# Designing an antibody Fv against a DUF3764 family protein

The target is a DUF3764 family protein from an Ignavibacteriota bacterium.

Target sequence: MITIVFSHGVKDFTEWKKVYDANAEHRAKAGVNVTGLYQSVDDPNMVTIIGNVPSVEDFNNFNSDPELISEMQKAGVTGIPEVKILNKVE

Starting Fv, numbered sequentially along each chain: VH: EVQLQQSGPELVKPGASVKISCKTSGYTFTSYIIYWVKQSLGKSLEWIGGNNTRNGKTTYKQFFKGKATLTVDKSSSTAYMELRSLTSEDSAVYYCAREEIYLPILFDFWGQGTSVTVSS VL: DIVMTQSQKFMSTSVGDRVSVTCKSSQNIGFALAWYQQKPGQSPKALIYSAALRASGVPDHFTGSGSGTDFTLTISNVQSADLAEYFCQQTKSDPRTFGGGTKLEIK

This is the structural model for those sequences.
Amino acid sequence: MITIVFSHGVKDFTEWKKVYDANAEHRAKAGVNVTGLYQSVDDPNMVTIIGNVPSVEDFNNFNSDPELISEMQKAGVTGIPEVKILNKVE
Amino acid sequence: EVQLQQSGPELVKPGASVKISCKTSGYTFTSYIIYWVKQSLGKSLEWIGGNNTRNGKTTYKQFFKGKATLTVDKSSSTAYMELRSLTSEDSAVYYCAREEIYLPILFDFWGQGTSVTVSS
Amino acid sequence: DIVMTQSQKFMSTSVGDRVSVTCKSSQNIGFALAWYQQKPGQSPKALIYSAALRASGVPDHFTGSGSGTDFTLTISNVQSADLAEYFCQQTKSDPRTFGGGTKLEIK
Repeated sequence: MITIVFSHGVKDFTEWKKVYDANAEHRAKAGVNVTGLYQSVDDPNMVTIIGNVPSVEDFNNFNSDPELISEMQKAGVTGIPEVKILNKVE
Repeated sequence: EVQLQQSGPELVKPGASVKISCKTSGYTFTSYIIYWVKQSLGKSLEWIGGNNTRNGKTTYKQFFKGKATLTVDKSSSTAYMELRSLTSEDSAVYYCAREEIYLPILFDFWGQGTSVTVSS
Repeated sequence: DIVMTQSQKFMSTSVGDRVSVTCKSSQNIGFALAWYQQKPGQSPKALIYSAALRASGVPDHFTGSGSGTDFTLTISNVQSADLAEYFCQQTKSDPRTFGGGTKLEIK
């Protein structure tokens, strides 16, 4: 089990959130368990997602899924994402 | 701000070696692969190889094995490429560029380039 | 190695026009395609990743499309600042490979 911290911009958080919510089952089938969804204090259109996945391989498969990429474009994702992949220590 | 600052132009003779530096700043060095790219005058971009700054692993395009050596110095956040046994075919502009280790989607920042001219 | 082909070496257009730069891969790469812009005398600059997503700070008049083996960079309402060479790159596997480039000239 590894922790993912994934950040990116969006055009409009409200519209992005609708797409995010609609994909909850897709995330669950991929083994992605979101533990927190955040907006930057300085910019509500900068989103950070914290969650758990079984492995780096599972993250790579989810993140390269053609359906996910299509949904990111539809949702108005902007800019280059940043990711941290972490082992839990405690 | 993210910067990849490369060493200056090199004018060298055939048979010599050069070592190009790529000093990075403004980001976490060990979160990115440093790639090297060759661009001969009027030609396309040619991938040379990369150095994973976290684990030290290097990859090379087959043609550049034995020509190029990629190293990093984590303490100075600097990547290096050494080119050996230079010929006129090695004359080009050489770029360093970065890509997130876990997001292999794009070389998002590039150095300004280092011109290498090999002349007799 | 995956071969990337940009069949148009040169394209000429006028300010305000719409132009499309094409790129083909020798095998299916899904959405693993990036586009770069290189202005005269400059290093490449990231434009598009994952075939269709804009990099940070890239204007809306740059759009990417396609998947599999056929990809297009569309520049709408071309501006004089868009004078550059455009390269595609597959990001599916090492060695990373680039298209031959398309030089866009503005009349």

All structures and binding outcomes here are computational predictions, not experimental observations.

## Step 1. Heavy Y102→F/D108→L

Heavy Y102 rests against target V56 and I85, and heavy D108 against target I80. What happens to binding with Y102→F/D108→L?

Result: Predicted binding gets much weaker, so the starting design stays. The variant cannot be placed reliably on the target, leaving no contacts to explain the loss. Both changes remove polar groups, and either could be responsible.

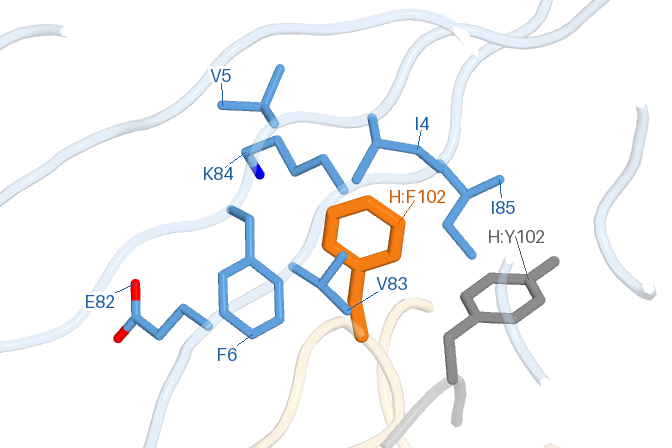
Heavy Y102→F overlaid on the earlier pose near target F6, V83 and I85, with the old side chain gray, the new one orange and target residues blue. Each close-up shows one of several predicted models, with close polar atoms joined by dashes; the description keeps to bonds found in a majority of the models.

## Step 2. Light F31→I/A52→Y

Light F31 touches target P66 and I69, while light A52 just grazes target Q73. How would you characterise binding after F31→I/A52→Y?

Result: Predicted binding is about unchanged, and neither change is kept. Light I31 meets target S64, P66 and I69, light Y52 meets I69 and Q73, and light L53 also reaches I69. The added contact brings no clear benefit.

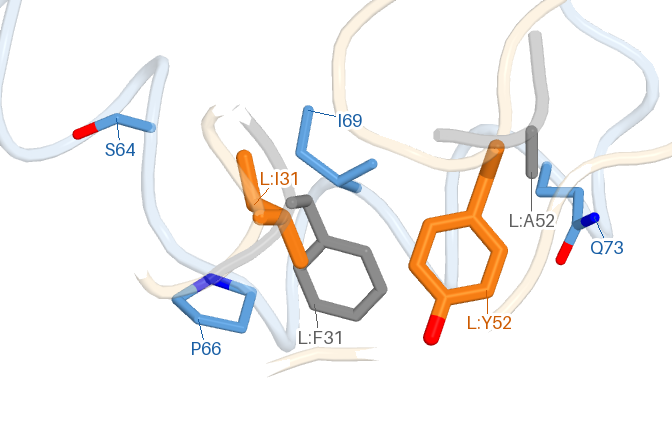
Light F31→I/A52→Y beside target S64, P66, I69 and Q73.

## Step 3. Heavy E100→R/light R54→P

Heavy E100 only brushes target P81, E82 and V83. Light R54 shares a backbone hydrogen bond with target G79 and lies near the similarly charged target K11. Would these changes hurt the binder's grip?

Result: No, binding is expected to hold roughly steady, and the starting design stays. Heavy R100 hydrogen-bonds to the target backbone at P81, and light S56 does so at I80. Light P54 keeps the G79 bond and touches target T78. Heavy L103, however, leaves target P81, E82 and V83 for N60 and N63, so gains and losses may cancel.

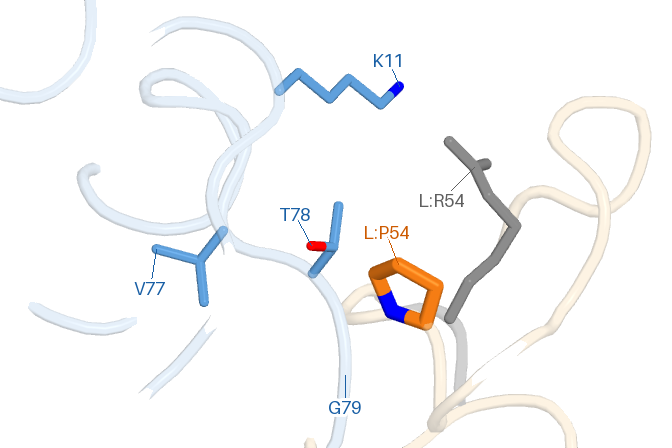
Light R54→P near target K11, V77, T78 and G79.

## Step 4. Light F31→I

Light F31, in CDR-L1, still lies against the helical target residues P66 and I69. Which direction does affinity move with F31→I alone?

Result: Predicted affinity moves upward, making this the best design so far. Light I31 keeps both contacts and adds target S64, while light L53 gains target I69. A smaller, branched side chain probably fits this surface better than a ring. By comparison, light A52→Y appears to cancel that benefit in step 2.

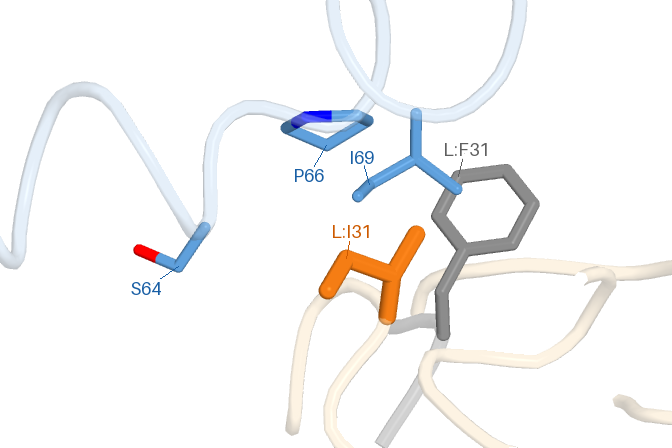
Light F31→I with target S64, P66 and I69.

## Step 5. Heavy E100→M/light R54→S

Heavy E100 skims target P81, E82 and V83, and light R54 bonds backbone to backbone with target G79. Is this variant a weaker or stronger partner?

Result: Stronger, the prediction suggests, and both changes carry forward. Heavy M100 only grazes target I80 and P81, light S54 preserves the G79 bond, and light S56 gains a hydrogen bond to the target I80 backbone. That bond may help, as may removing a negative charge near target E82, but neither change is tested alone.

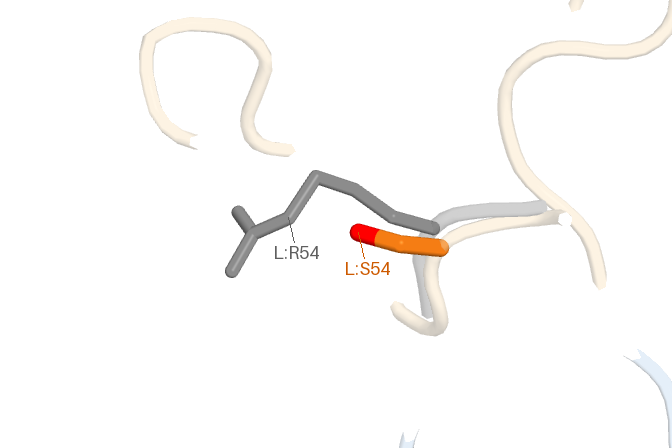
Light R54→S, with no target residue close enough to be drawn.

## Step 6. Heavy L106→V/light G30→I

Heavy L106, in CDR-H3, leans on target I80, while light G30, in CDR-L1, has no lasting target contact. How do these changes affect the bound state?

Result: The modelled bound state is stabilised, and both are kept. Heavy V106 still meets I80, and light I30 now reaches target P66. The gain could come from covering that nonpolar ring, from a neater fit at I80, or from both.

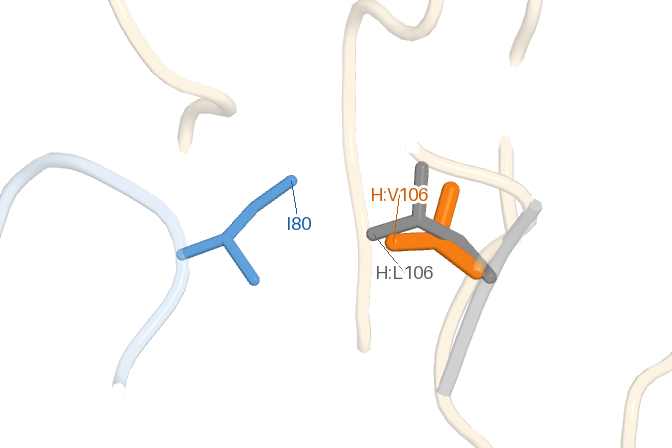
Heavy L106→V next to target I80.

## Step 7. Heavy L103→Y/light S56→N

Heavy L103 now contacts target F59, P81 and V83, and light S56 hydrogen-bonds to the target I80 backbone. What happens to binding if we make both changes?

Result: It is predicted to improve, giving a new best design so far. Heavy Y103 adds target F6 and N63 to leucine's contacts, while light N56 keeps the bond and also nestles against I80. Heavy M100 reaches target V83, and heavy Y102 touches target V56 and bonds through its backbone to N60. The aromatic ring plausibly fills this largely hydrophobic patch better, though asparagine may share the credit.

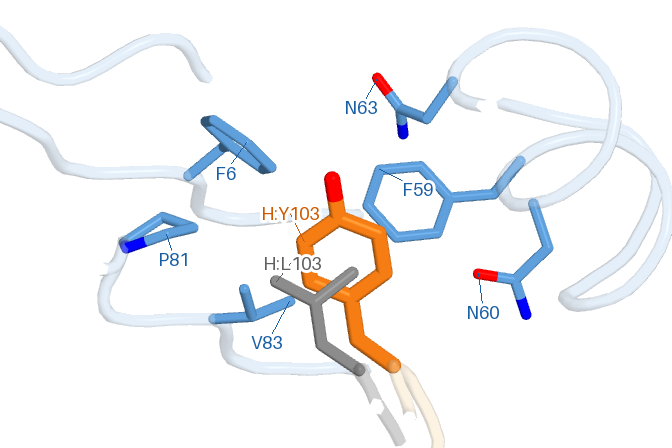
Heavy L103→Y among target F6, F59, N60, N63, P81 and V83.

## Step 8. Heavy Y103→H

Heavy Y103, in CDR-H3, spans target F6, F59, N63, P81 and V83. How would you characterise binding with histidine there?

Result: Computed binding is much the same, and tyrosine stays. Heavy H103 loses target F6 and P81 but hydrogen-bonds to N60. The polar bond may compensate for the smaller ring.

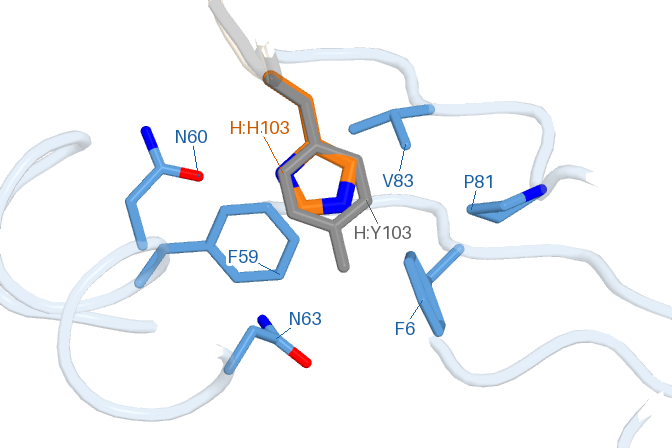
Heavy Y103→H with target F6, F59, N60, N63, P81 and V83.

## Step 9. Light A52→D

Light A52, in CDR-L2, now sits against target Q73 and hydrogen-bonds to it through its own backbone. Would A52→D hurt the binder's grip?

Result: Yes, it is predicted to weaken binding greatly, so alanine stays. Light D52 also bonds to Q73, but the binder shifts. Heavy Y103 loses target F6 and F59, and heavy Y102 loses its bond to N60, although new contacts form elsewhere. A charged group may be costly to accommodate so close to this helix.

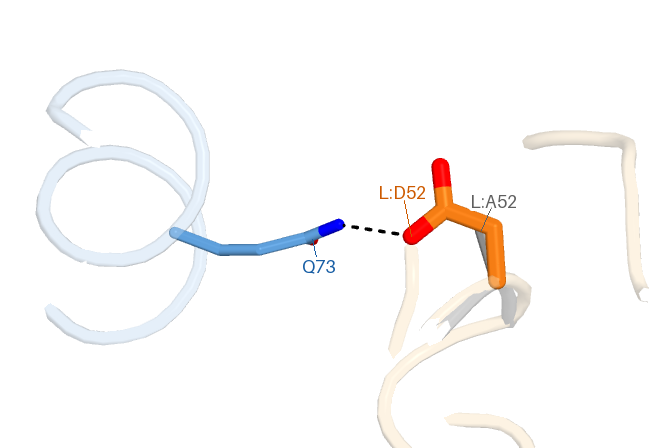
Light A52→D near target Q73, with the earlier binder overlaid on the new pose.

## Step 10. Heavy I105→S/light S54→T

Heavy I105 rests on target P81, and light S54 makes the backbone bond with target G79. Which way does affinity move with this pair?

Result: Sharply downward in the prediction, and both are dropped. Heavy S105 merely brushes target I80, light T54 has no stable contact, and heavy Y102 loses its bond to target N60. Serine probably gives up useful hydrophobic contact, and threonine's branch may disturb CDR-L2, but their effects cannot be separated.

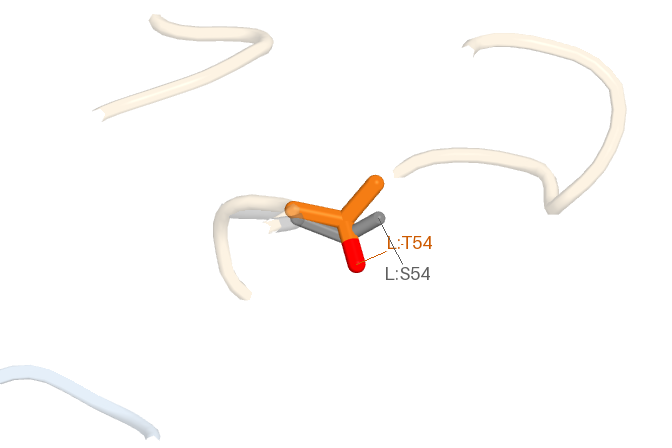
Light S54→T, with the earlier binder overlaid on the new pose and no target residue near enough to be drawn.

## Step 11. Heavy Y103→L/V106→L

Heavy Y103 covers target F6, F59, N63, P81 and V83, and heavy V106 touches target I80. Does restoring both leucines make a weaker or stronger partner?

Result: A weaker one is predicted, so neither returns. Heavy L106 still meets I80, but heavy L103 misses F6 and N63, and heavy Y102 loses its bond to target N60. This supports a role for the ring at heavy 103, without ruling out a benefit from valine.

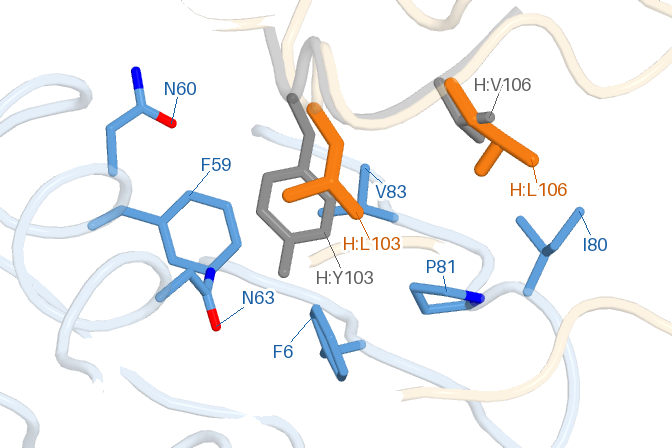
Heavy Y103→L/V106→L with target residues including F6, F59, N63 and I80.

## Step 12. Light I30→G/S54→N

Light I30 touches target P66, and light S54 pairs its backbone with target G79. What is the impact of I30→G/S54→N on the bound state?

Result: Its computed stability is essentially unaltered, and the best design so far stays. Light G30 loses P66 and light N56 packs less against target I80, while light N54 keeps the G79 bond. The contact from light I30 seems dispensable, unless the new asparagine makes up for it.

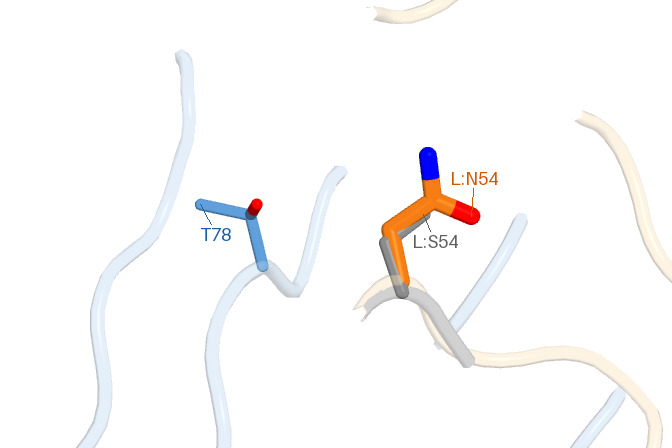
Light S54→N beside target T78.

## Step 13. Heavy D108→P

Heavy D108, near the end of CDR-H3, lies against target I80. What happens to binding with proline there?

Result: Predicted binding gets weaker, and aspartate stays. Heavy P108 still touches I80, but light N56 moves its packing from target I80 to G79. These small differences explain little. Proline may constrain the loop unfavorably, or the aspartate itself may matter, which would also fit step 1.

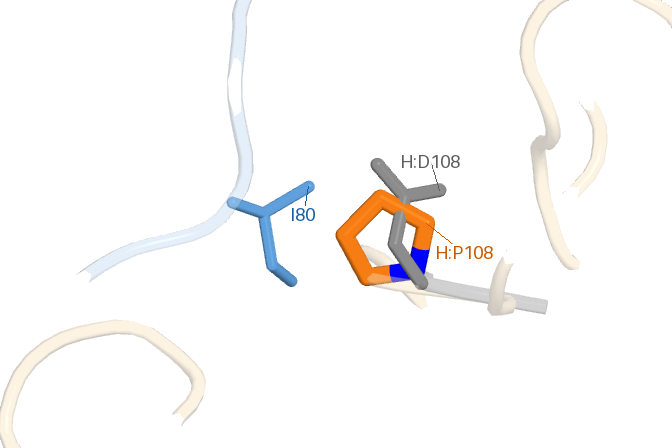
Heavy D108→P beside target I80.

## Step 14. Heavy M100→L/light N56→M

Heavy M100 contacts target V83, while light N56 touches target I80 and bonds to its backbone. How would you characterise binding after these changes?

Result: Predicted binding is severely impaired, and neither is kept. Heavy L100 meets target I80, P81 and V83, but light M56 makes no lasting contact. The binder shifts, and heavy Y103 leaves target F6 and F59. Methionine's side chain cannot donate asparagine's hydrogen bond, a plausible cause, though leucine may contribute.

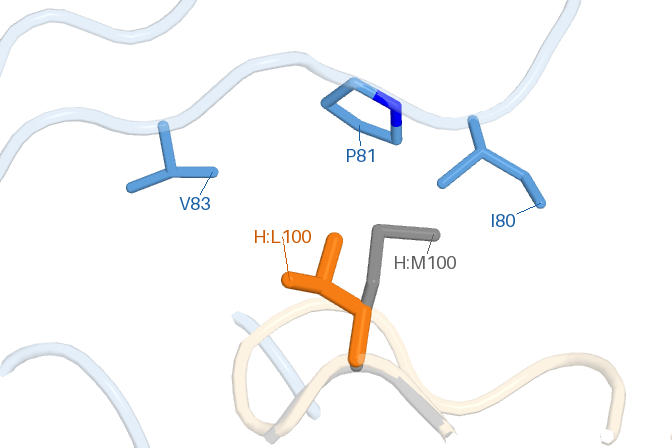
Heavy M100→L near target I80, P81 and V83, with the earlier binder overlaid on the new pose.

## Step 15. Heavy I105→P/light S50→M

Heavy I105 sits on target P81, and light S50 on target I69. Would this pair of changes loosen the binder's grip?

Result: Yes, weaker binding is expected, so both are dropped. Heavy P105 loses steady contact, although neighboring heavy P104 takes up target I80 and P81. Light M50 touches target S64 instead of I69, heavy Y103 loses V83, and heavy Y102 loses its N60 bond. Proline may reshape CDR-H3, or methionine may be too long for serine's place.

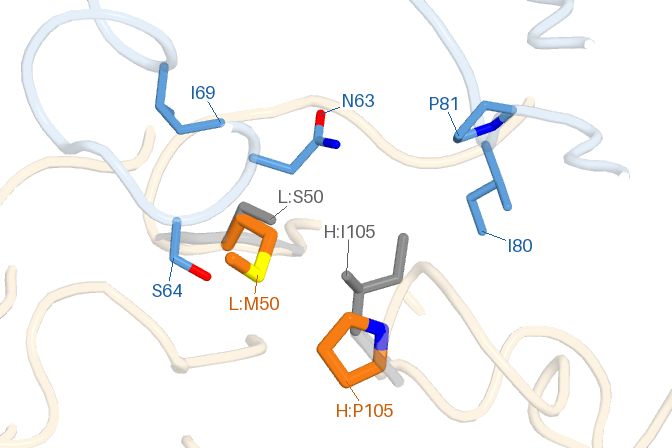
Heavy I105→P/light S50→M with target N63, S64, I69, I80 and P81.

## Step 16. Light N56→K

Light N56, in CDR-L2, holds target I80 through packing and a hydrogen bond. Is the N56→K variant a weaker or stronger partner?

Result: Far weaker, by prediction, so asparagine stays. Light K56 finds no stable contact, the binder shifts, and heavy Y103 again loses target F6 and F59. Together with step 14, this suggests that long side chains cannot replace a short, polar one at the I80 backbone.

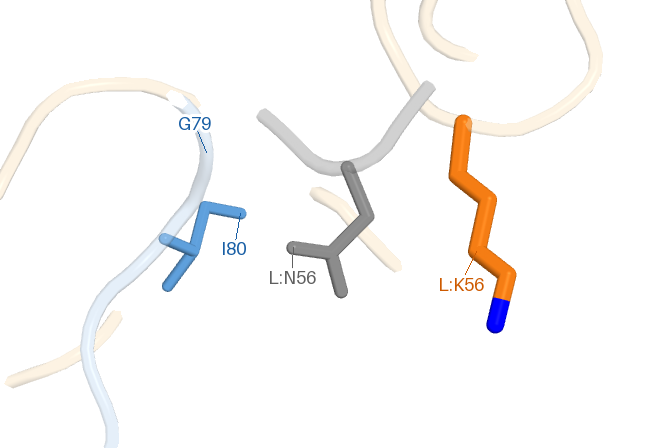
Light N56→K near target G79 and I80, with the earlier binder overlaid on the new pose.

## The best design and what the target wants

The best design overall comes from step 7 and is predicted to bind far better than the start. It carries heavy E100→M/L103→Y/L106→V and light G30→I/F31→I/R54→S/S56→N.

Final sequence: VH: EVQLQQSGPELVKPGASVKISCKTSGYTFTSYIIYWVKQSLGKSLEWIGGNNTRNGKTTYKQFFKGKATLTVDKSSSTAYMELRSLTSEDSAVYYCAREMIYYPIVFDFWGQGTSVTVSS VL: DIVMTQSQKFMSTSVGDRVSVTCKSSQNIIIALAWYQQKPGQSPKALIYSAALSANGVPDHFTGSGSGTDFTLTISNVQSADLAEYFCQQTKSDPRTFGGGTKLEIK

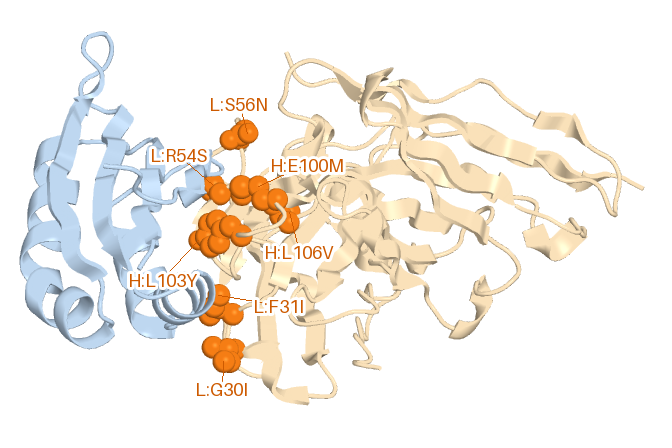
The final complex, with the target pale blue, the binder pale orange and side chains that differ from the start as orange spheres.

At the target loop G79, I80 and P81, the predictions favor hydrogen bonds to the backbone surrounded by close packing. Light Y49 and the backbone of light 54 bond to G79, with serine or asparagine workable at 54. Light 56 suits a short hydrogen-bond donor such as asparagine. Hydrophobic heavy I105 and V106, along with heavy D108, enclose the loop.

On the target patch around F6, F59 and V83, they favor a ring at heavy 103, tyrosine or histidine, supported by heavy M100 and Y102. Along the helical target surface from S64 to Q73, they favor isoleucine over phenylalanine at light 31, with a small, neutral residue at light 52.

The predictions argue against aspartate at light 52, long side chains at light 56 and proline at heavy 108. Serine or proline at heavy 105 also looks risky, though each is tried only in a pair. Extra contacts seem to count for little when they displace heavy Y103 or break the bonds to the target loop.